# Reading a minibinder interface on a fungal BolA-like protein

A tyrosine on a helix of the target, a fungal BolA-like protein, offers a broad aromatic surface to a 63-residue helical minibinder.

Target sequence: MSLNYLHSTESIIRQKLTKALSPSILEIYNDSYLHKYHAPMKNNTNLESHFRIIIVSDAFKGHGQVARHKIVYNLLKEELENGIHALQLYTKTCEEA

Starting binder: SRKVREMEELLKMMTNFHPKEQAEFLKRIEAAKSDEEKLDVQRDVFFYPGGSVEVWEEILAED

Backbone model:
């Protein structure tokens, strides 16, 4: 199987978050279609520019929301530099879910 | 304050891949004269293009 089938932005995000956070729930939604006609996106042909991600993981225990967001943004730094314009995160521990 | 500082750090990370937008954000923060004005700027950047109200509220409520 060509690695090109396995390296979509969504696939890369799933792989990185699964490895780093061992989430009990990981839902990834491509919301790019909702934003391609807004002013900063009107000339953007990237179909994987906006993601909404729901992560339930006990790796977030002891961290407030800012810290949890920083953890995820650091994990996905390359993807953010290469196409993601917006990443909407919902993070919880298993107890909070 | 601590909330303003923490949010500024996060928003720098969220805008790092868009240097023109990051520069505008930092310019607006520097021009702000109070923590309330800084939070207004930060809210605009966080919600554009569609940040979560629930997450924003949770951050503000944290100690």
């Amino acid at each position: 199987m060509s690695l090109n089938y396995l390296h979509s932005t969504e696939s890369i995000i799933r792989q990185k978050l699964t490895k780093a956070l061992s989430p009990s729930i990981l839902e990834i939604y491509n919301d790019s279609y909702l934003h391609k006609y807004h002013a900063p996106m009107k000339n953007n042909t990237n179909l994987e520019s906006h993601f909404r991600i729901i992560i339930v993981s006990d790796a977030f225990k002891g961290h407030g929301q800012v810290a949890r967001h920083k953890i995820v943004y650091n994990l996905l730094k390359e993807e953010l530099e290469n196409g993601i314009h917006a990443l909407q995160l919902y993070t919880k521990t298993c107890e909070e879910a | 304050s601590r909330k303003v500082r923490e949010m500024e750090e996060l928003l720098k990370m969220m805008t790092n891949f868009h240097p023109k937008e990051q520069a505008e954000f930092l310019k607006r923060i520097e021009a702000a004269k109070s923590d309330e004005e800084k939070l207004d700027v930060q809210r605009d950047v966080f919600f554009y293009p569609g940040g979560s109200v629930e997450v924003w509220e949770e951050i503000l409520a944290e100690d």

That tyrosine is Y73, and binder residues M13 and M14 rest against it. Nearby, binder E9 forms a salt bridge with target K70. The binder's fourth helix meets target Q65, V66 and H69, while the loop after its first helix reaches target L80, E81 and H85.

All structures and outcomes here are computed rather than measured, and real binding may differ. Each trial mutates the incumbent, the best design so far, and is compared with it.

## 1. M14I, H18Q and G50H

Binder M14 lies against target Y73, H18 hydrogen-bonds to target H85, and G50 grazes target Q88. What happens with M14I, H18Q and G50H together?

Prediction: Computed affinity decreases, and the starting design stays. The variant has no reliable pose. Disturbed contacts with Y73 or H85 could be responsible, as could the bulk at position 50.

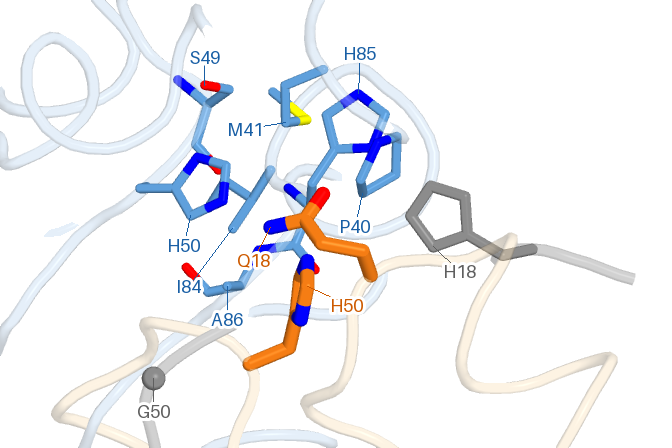
G50H and H18Q overlaid on the earlier pose, with old side chains gray, new ones orange and target residues, including I84, H85 and A86, blue. These views use one predicted model apiece and draw its polar contacts as dashes; the description keeps to bonds found in a majority of the models.

## 2. V55N

V55, on the binder's fourth helix, touches target H69. How does V55N, similar in size but polar, fare?

Prediction: Expected affinity decreases. No dependable pose emerges, but an amide is costly to remove from water, so it may suit this spot less than valine's methyl groups.

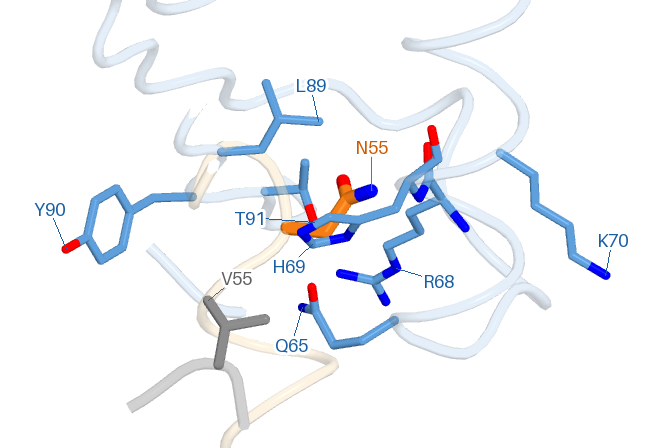
V55N overlaid on the earlier pose, near target Q65, H69 and Y90.

## 3. G50S

The binder's loop residue G50 only brushes target Q88. What does adding a small side chain with G50S do?

Prediction: Modelled affinity decreases, and the binder's placement becomes uncertain. Glycine allows backbone angles that other residues resist, and this loop may benefit from that freedom.

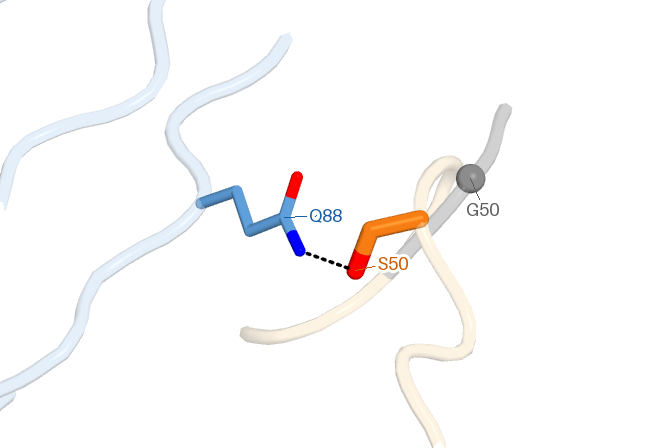
G50S beside target Q88.

## 4. F17Y

Binder F17 sits in a loop against target L80 and E81. Does the hydroxyl added by F17Y matter?

Prediction: Computed affinity increases, and F17Y is carried forward. Y17 touches the same residues, while binder P49 loses its contact with target A86. A more polar ring may suit the neighborhood of charged E81, though the contacts do not explain the gain.

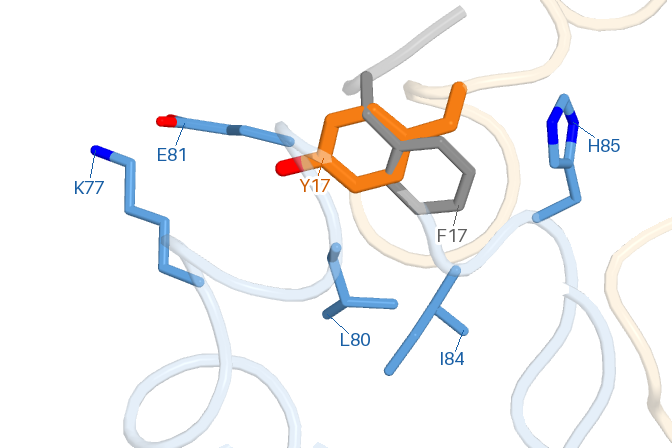
F17Y with target K77, L80, E81 and H85.

## 5. G50H and G51S

Binder G50 skims target A86, L87 and Q88, and its loop neighbor G51 also skims Q88. What follows from G50H with G51S?

Prediction: The pair decreases expected affinity and leaves no trustworthy pose. Lost loop flexibility would agree with trial 3, although the share due to G51S is unknown.

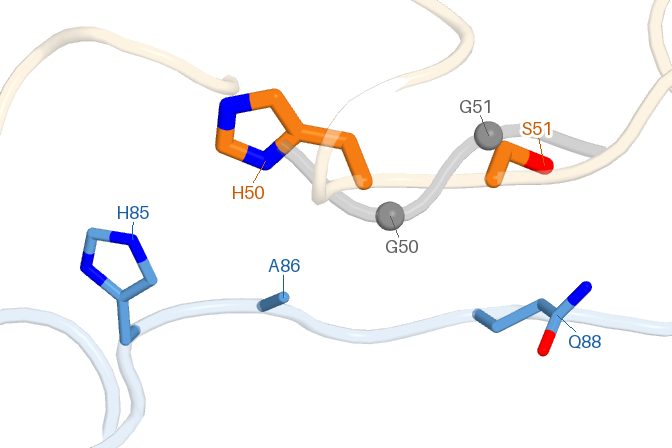
G50H and G51S near target H85, A86 and Q88.

## 6. Y48R and I59K

Y48, on the binder's third helix, has no stable target contact, while I59, on the fourth, leans on target Q65 and V66. How do the positive charges of Y48R and I59K play out?

Prediction: Modelled affinity decreases sharply, with no reliable placement. Lysine probably makes a poorer partner for nonpolar V66, but replacing Y48 might also unsettle the binder's fold.

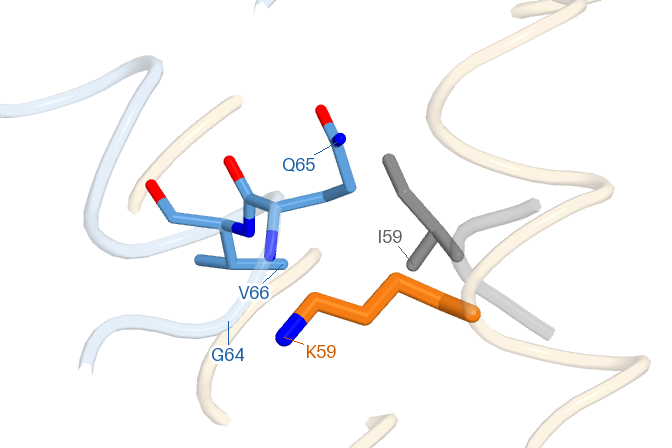
I59K overlaid on the earlier pose, by target G64, Q65 and V66.

## 7. Y17V, S52T and V55F

In the incumbent, Y17 covers target L80 and E81, S52 touches target Q88 and hydrogen-bonds to Y90, and V55 also meets Y90. What comes of Y17V, S52T and V55F?

Prediction: There is a large decrease in computed affinity, and the pose is unresolved. Phenylalanine may crowd position 55, or the branched valine and threonine may strain their loops.

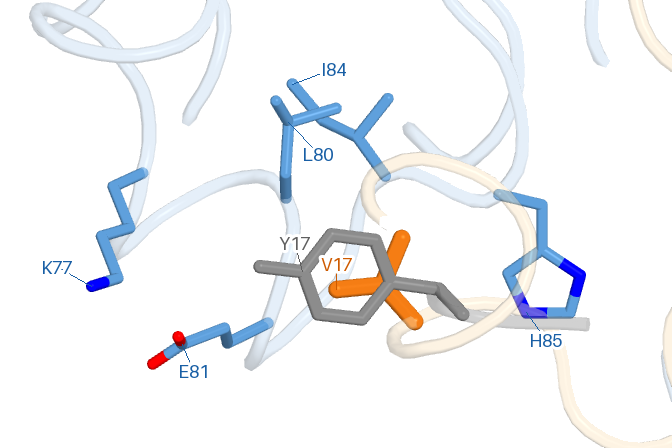
Y17V near target K77, L80 and E81.

## 8. V55F, E58H and E62Y

Binder V55 contacts target Y90, E58 grazes target Q65, and E62 lies against target G64 and Q65, hydrogen-bonding to the latter's backbone. What if V55F, E58H and E62Y put rings at all three?

Prediction: Expected affinity decreases steeply, and the new contacts cannot be read with confidence. V55F is shared with trial 7, which suggests crowding, but neither trial isolates it.

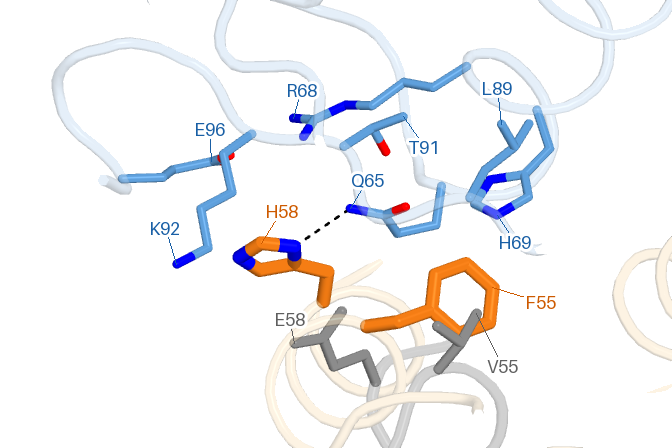
V55F and E58H among target Q65, R68, H69 and L89.

## 9. P49Y

P49, on the binder's third helix, shares a backbone hydrogen bond with the target strand at L87. What is the effect of P49Y?

Prediction: Modelled affinity increases, so P49Y joins the incumbent. Y49 keeps the backbone bond and now rests against target H85, while binder H18 loses its hydrogen bond to the H85 backbone. Contact between the two aromatic residues plausibly outweighs that loss.

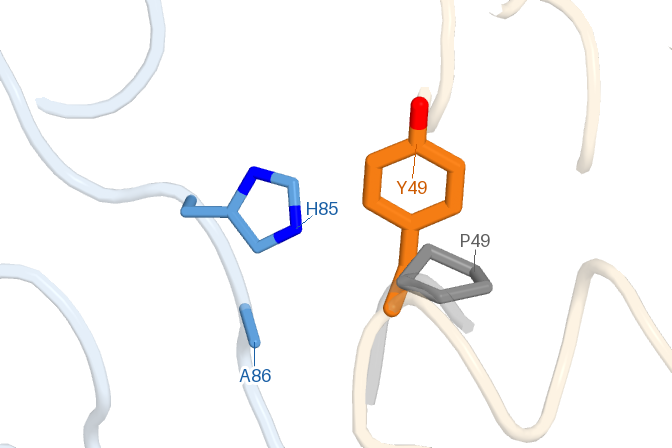
P49Y beside target H85 and A86.

## 10. E21M, G50Q and E54Y

E21, on the binder's second helix, has no lasting target contact, G50 skims target A86 to Q88, and E54 brushes target Y90. Where do E21M, G50Q and E54Y lead?

Prediction: Computed affinity decreases. M21 and Y54 find no steady partner, but Q50 hydrogen-bonds with target H69, Q88 and L89, and binder Y48 with H85. Meanwhile, binder Y49 shifts from H85 to A86 and loses its L87 backbone bond, and binder S52 loses its bond to Y90. The new hydrogen bonds may not repay the rearrangement.

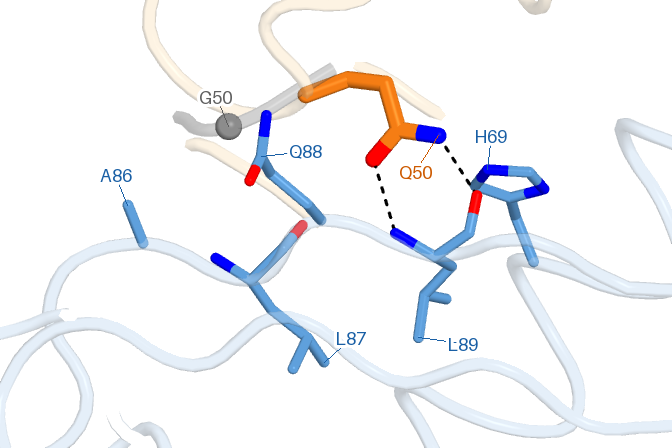
G50Q with target H69, Q88 and L89.

## 11. Y17G, Q22R and E62I

Binder Y17 lies over target L80 and E81, Q22 has no regular target partner, and E62 engages target G64 and Q65. How do Y17G, Q22R and E62I compare?

Prediction: Expected affinity is essentially unchanged, and the incumbent stays. G17 forms a backbone hydrogen bond with L80, while R22 and I62 make no stable contact. Among other shifts, binder E6 gains a salt bridge to target K70 and binder Y49 loses its L87 bond, so gains and losses may cancel.

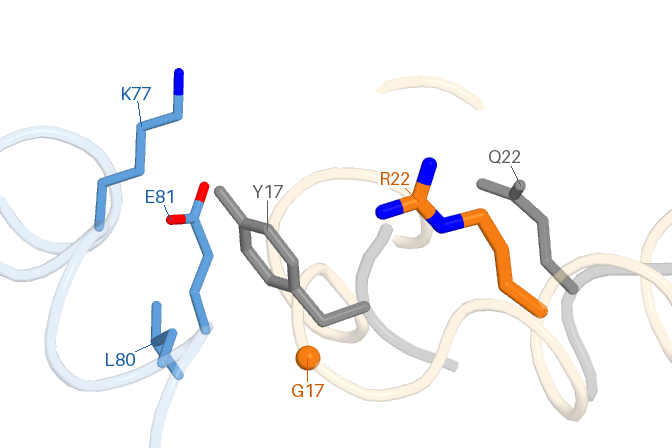
Y17G and Q22R with target K77, L80 and E81.

## 12. M13G and I59R

M13, on the binder's first helix, spans target K70, Y73 and N74, and I59 meets target Q65 and V66. What do M13G and I59R bring?

Prediction: Modelled affinity decreases greatly, without a credible pose. Glycine removes a nonpolar side chain and tends to weaken helices, while arginine, like lysine in trial 6, would put charge beside V66. Either could account for the drop.

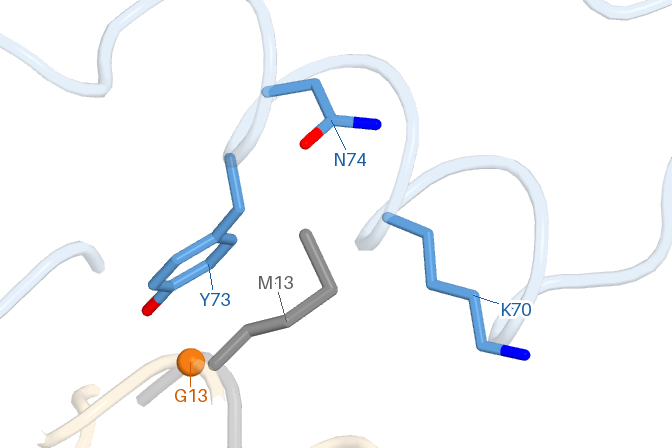
M13G overlaid on the earlier pose, facing target K70, Y73 and N74.

## 13. M13L, Y17G and Y49L

Binder M13 contacts target K70, Y73 and N74, Y17 covers target L80 and E81, and Y49 meets target H85 and L87. What results from M13L, Y17G and Y49L?

Prediction: Computed affinity holds about level, and none is kept. L13 retains K70 and N74, G17 only grazes L80 and E81, and L49 keeps the L87 backbone bond but leaves H85. Binder H18 gains a hydrogen bond to the backbone of target I84. Leucine may preserve enough nonpolar surface to stand in.

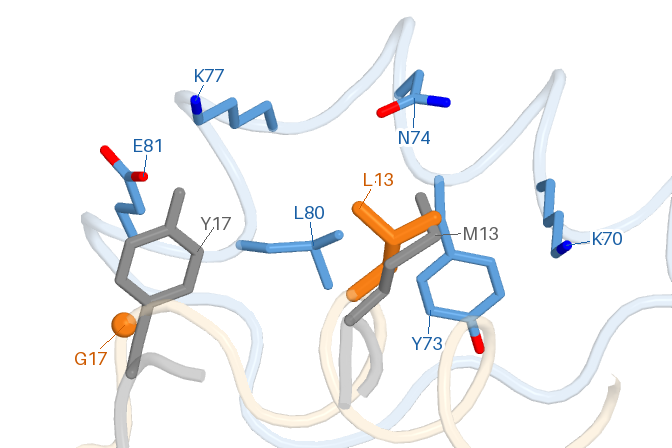
M13L and Y17G with target K70, Y73, N74, L80 and E81.

## 14. N16P, F46Y and E62M

Binder N16 has no persistent target contact, F46 brushes target H69, and E62 hydrogen-bonds to the backbone of target Q65. How does the design respond to N16P, F46Y and E62M?

Prediction: Expected affinity increases, and all three are carried forward. P16 settles against target L80 and E81, whereas Y46 only grazes H69 and M62 only grazes V66. Binder E6, E21 and E54 gain contacts with target K70, H85 and Q65, respectively, while binder L10 leaves V66 and H69, and Y17 leaves L80. Proline may stiffen its loop in a useful shape, but no mutation can be credited alone.

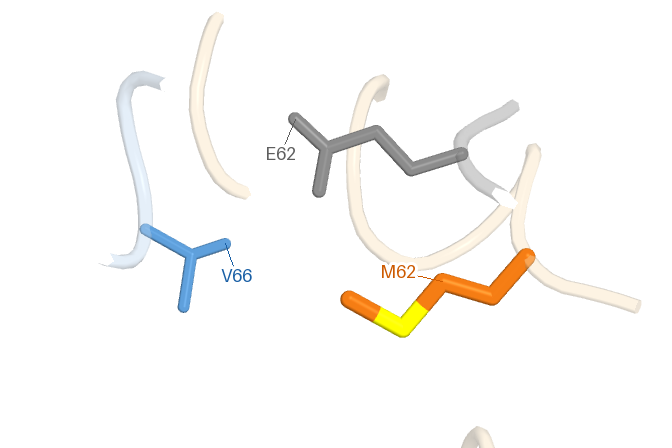
E62M near target V66, with the old binder overlaid on the new pose.

## 15. Y17G and V53E

Binder Y17 now has no stable target contact, nor does V53 on the fourth helix. What happens with Y17G and V53E?

Prediction: The pair increases modelled affinity and enters the incumbent. G17 makes a backbone hydrogen bond with target L80, E53 finds no steady partner, and binder E21 loses its bond to H85. With P16 covering L80, glycine may let the backbone approach, though E53 could also contribute.

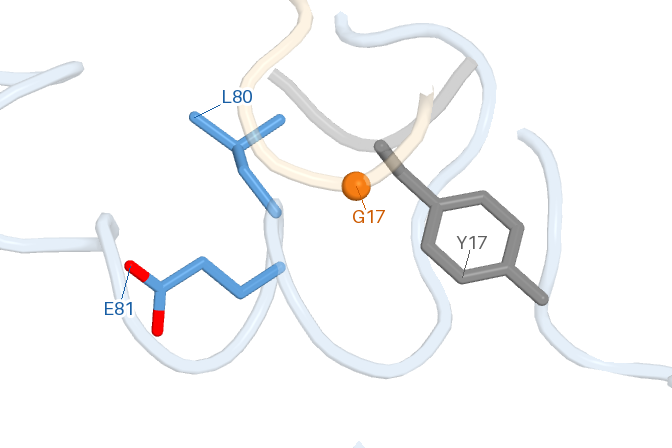
Y17G beside target L80 and E81.

## 16. L10Y, S52D and E54Q

Binder L10 rests on target K70 and Y73, S52 skims target H69 and L89, and E54 touches target Q65. What do L10Y, S52D and E54Q do?

Prediction: Computed affinity decreases markedly. Y10 reaches V66, H69, K70 and Y73 and hydrogen-bonds to H69, D52 also meets H69, and Q54 only brushes Q65. The wider contacts do not explain the loss, though burying polar groups around H69 may be costly.

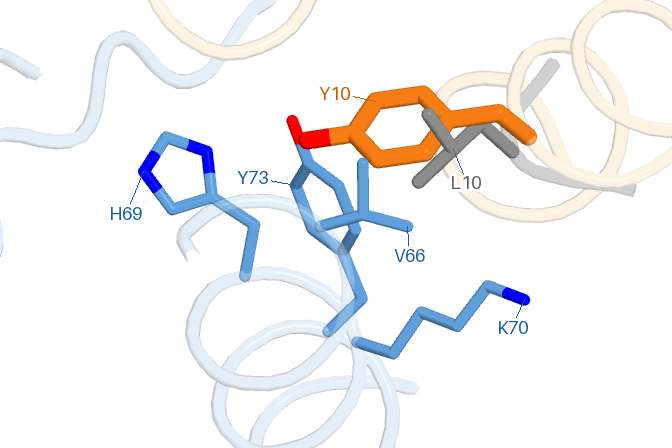
L10Y among target V66, H69, K70 and Y73.

## 17. H18T and G50V

Binder H18 leans on target H85, and G50 lightly touches target A86 to Q88. How do H18T and G50V fare?

Prediction: Expected affinity decreases. T18 still touches H85 and V50 meets Q88, but binder P16 leaves L80 and E81. G17 switches its backbone bonding from L80 to H85, while binder T15 bonds to L80. This rearrangement or the loss of G50 may be the cause.

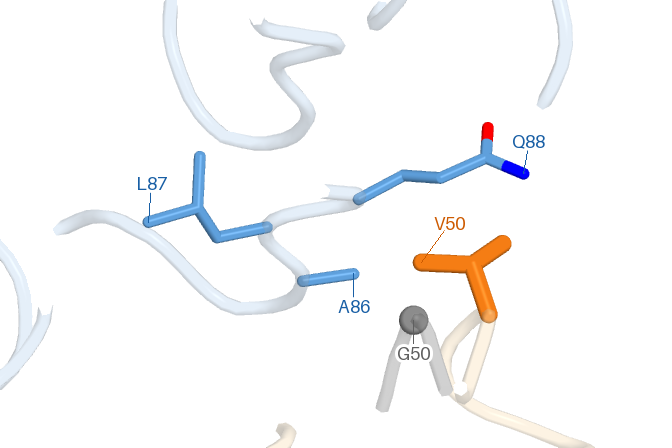
G50V beside target A86, L87 and Q88.

## The resulting design

The best design comes from trial 15. It carries N16P, F17G (by way of F17Y), F46Y, P49Y, V53E and E62M, and its predicted affinity is far above that of the start, with a confidently modelled interface.

Final binder: SRKVREMEELLKMMTPGHPKEQAEFLKRIEAAKSDEEKLDVQRDVYFYYGGSEEVWEEILAMD

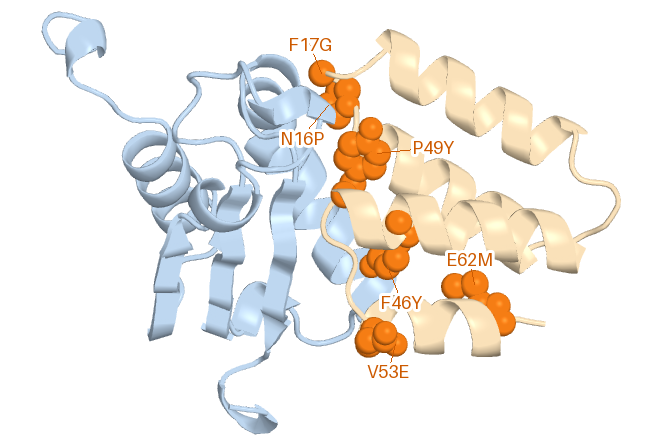
The final complex, with the target pale blue, the binder pale orange and side chains that differ from the start as orange spheres.

## What this target wants

The predictions favor nonpolar side chains along the target helix: binder L10, M13 and M14 around Y73, V55 against Q65 and H69, and I59 against V66. Binder glutamates border this patch, with E6 and E9 pairing with target K70, E54 touching Q65, and E58 hydrogen-bonding to the backbone of Q65 and V66.

At target L80 and E81, the favored binder loop has P16 for nonpolar contact and G17 for a backbone hydrogen bond. Target H85 is met by binder H18 and Y49, where tyrosine is preferred to proline.

The predictions also favor keeping glycine at binder position 50, since every variant replacing it has lower computed affinity, even when it adds contacts. They argue against asparagine at 55 and, less certainly because these come with other mutations, against phenylalanine at 55, positive charge at 59, glycine at 13 and tyrosine at 10.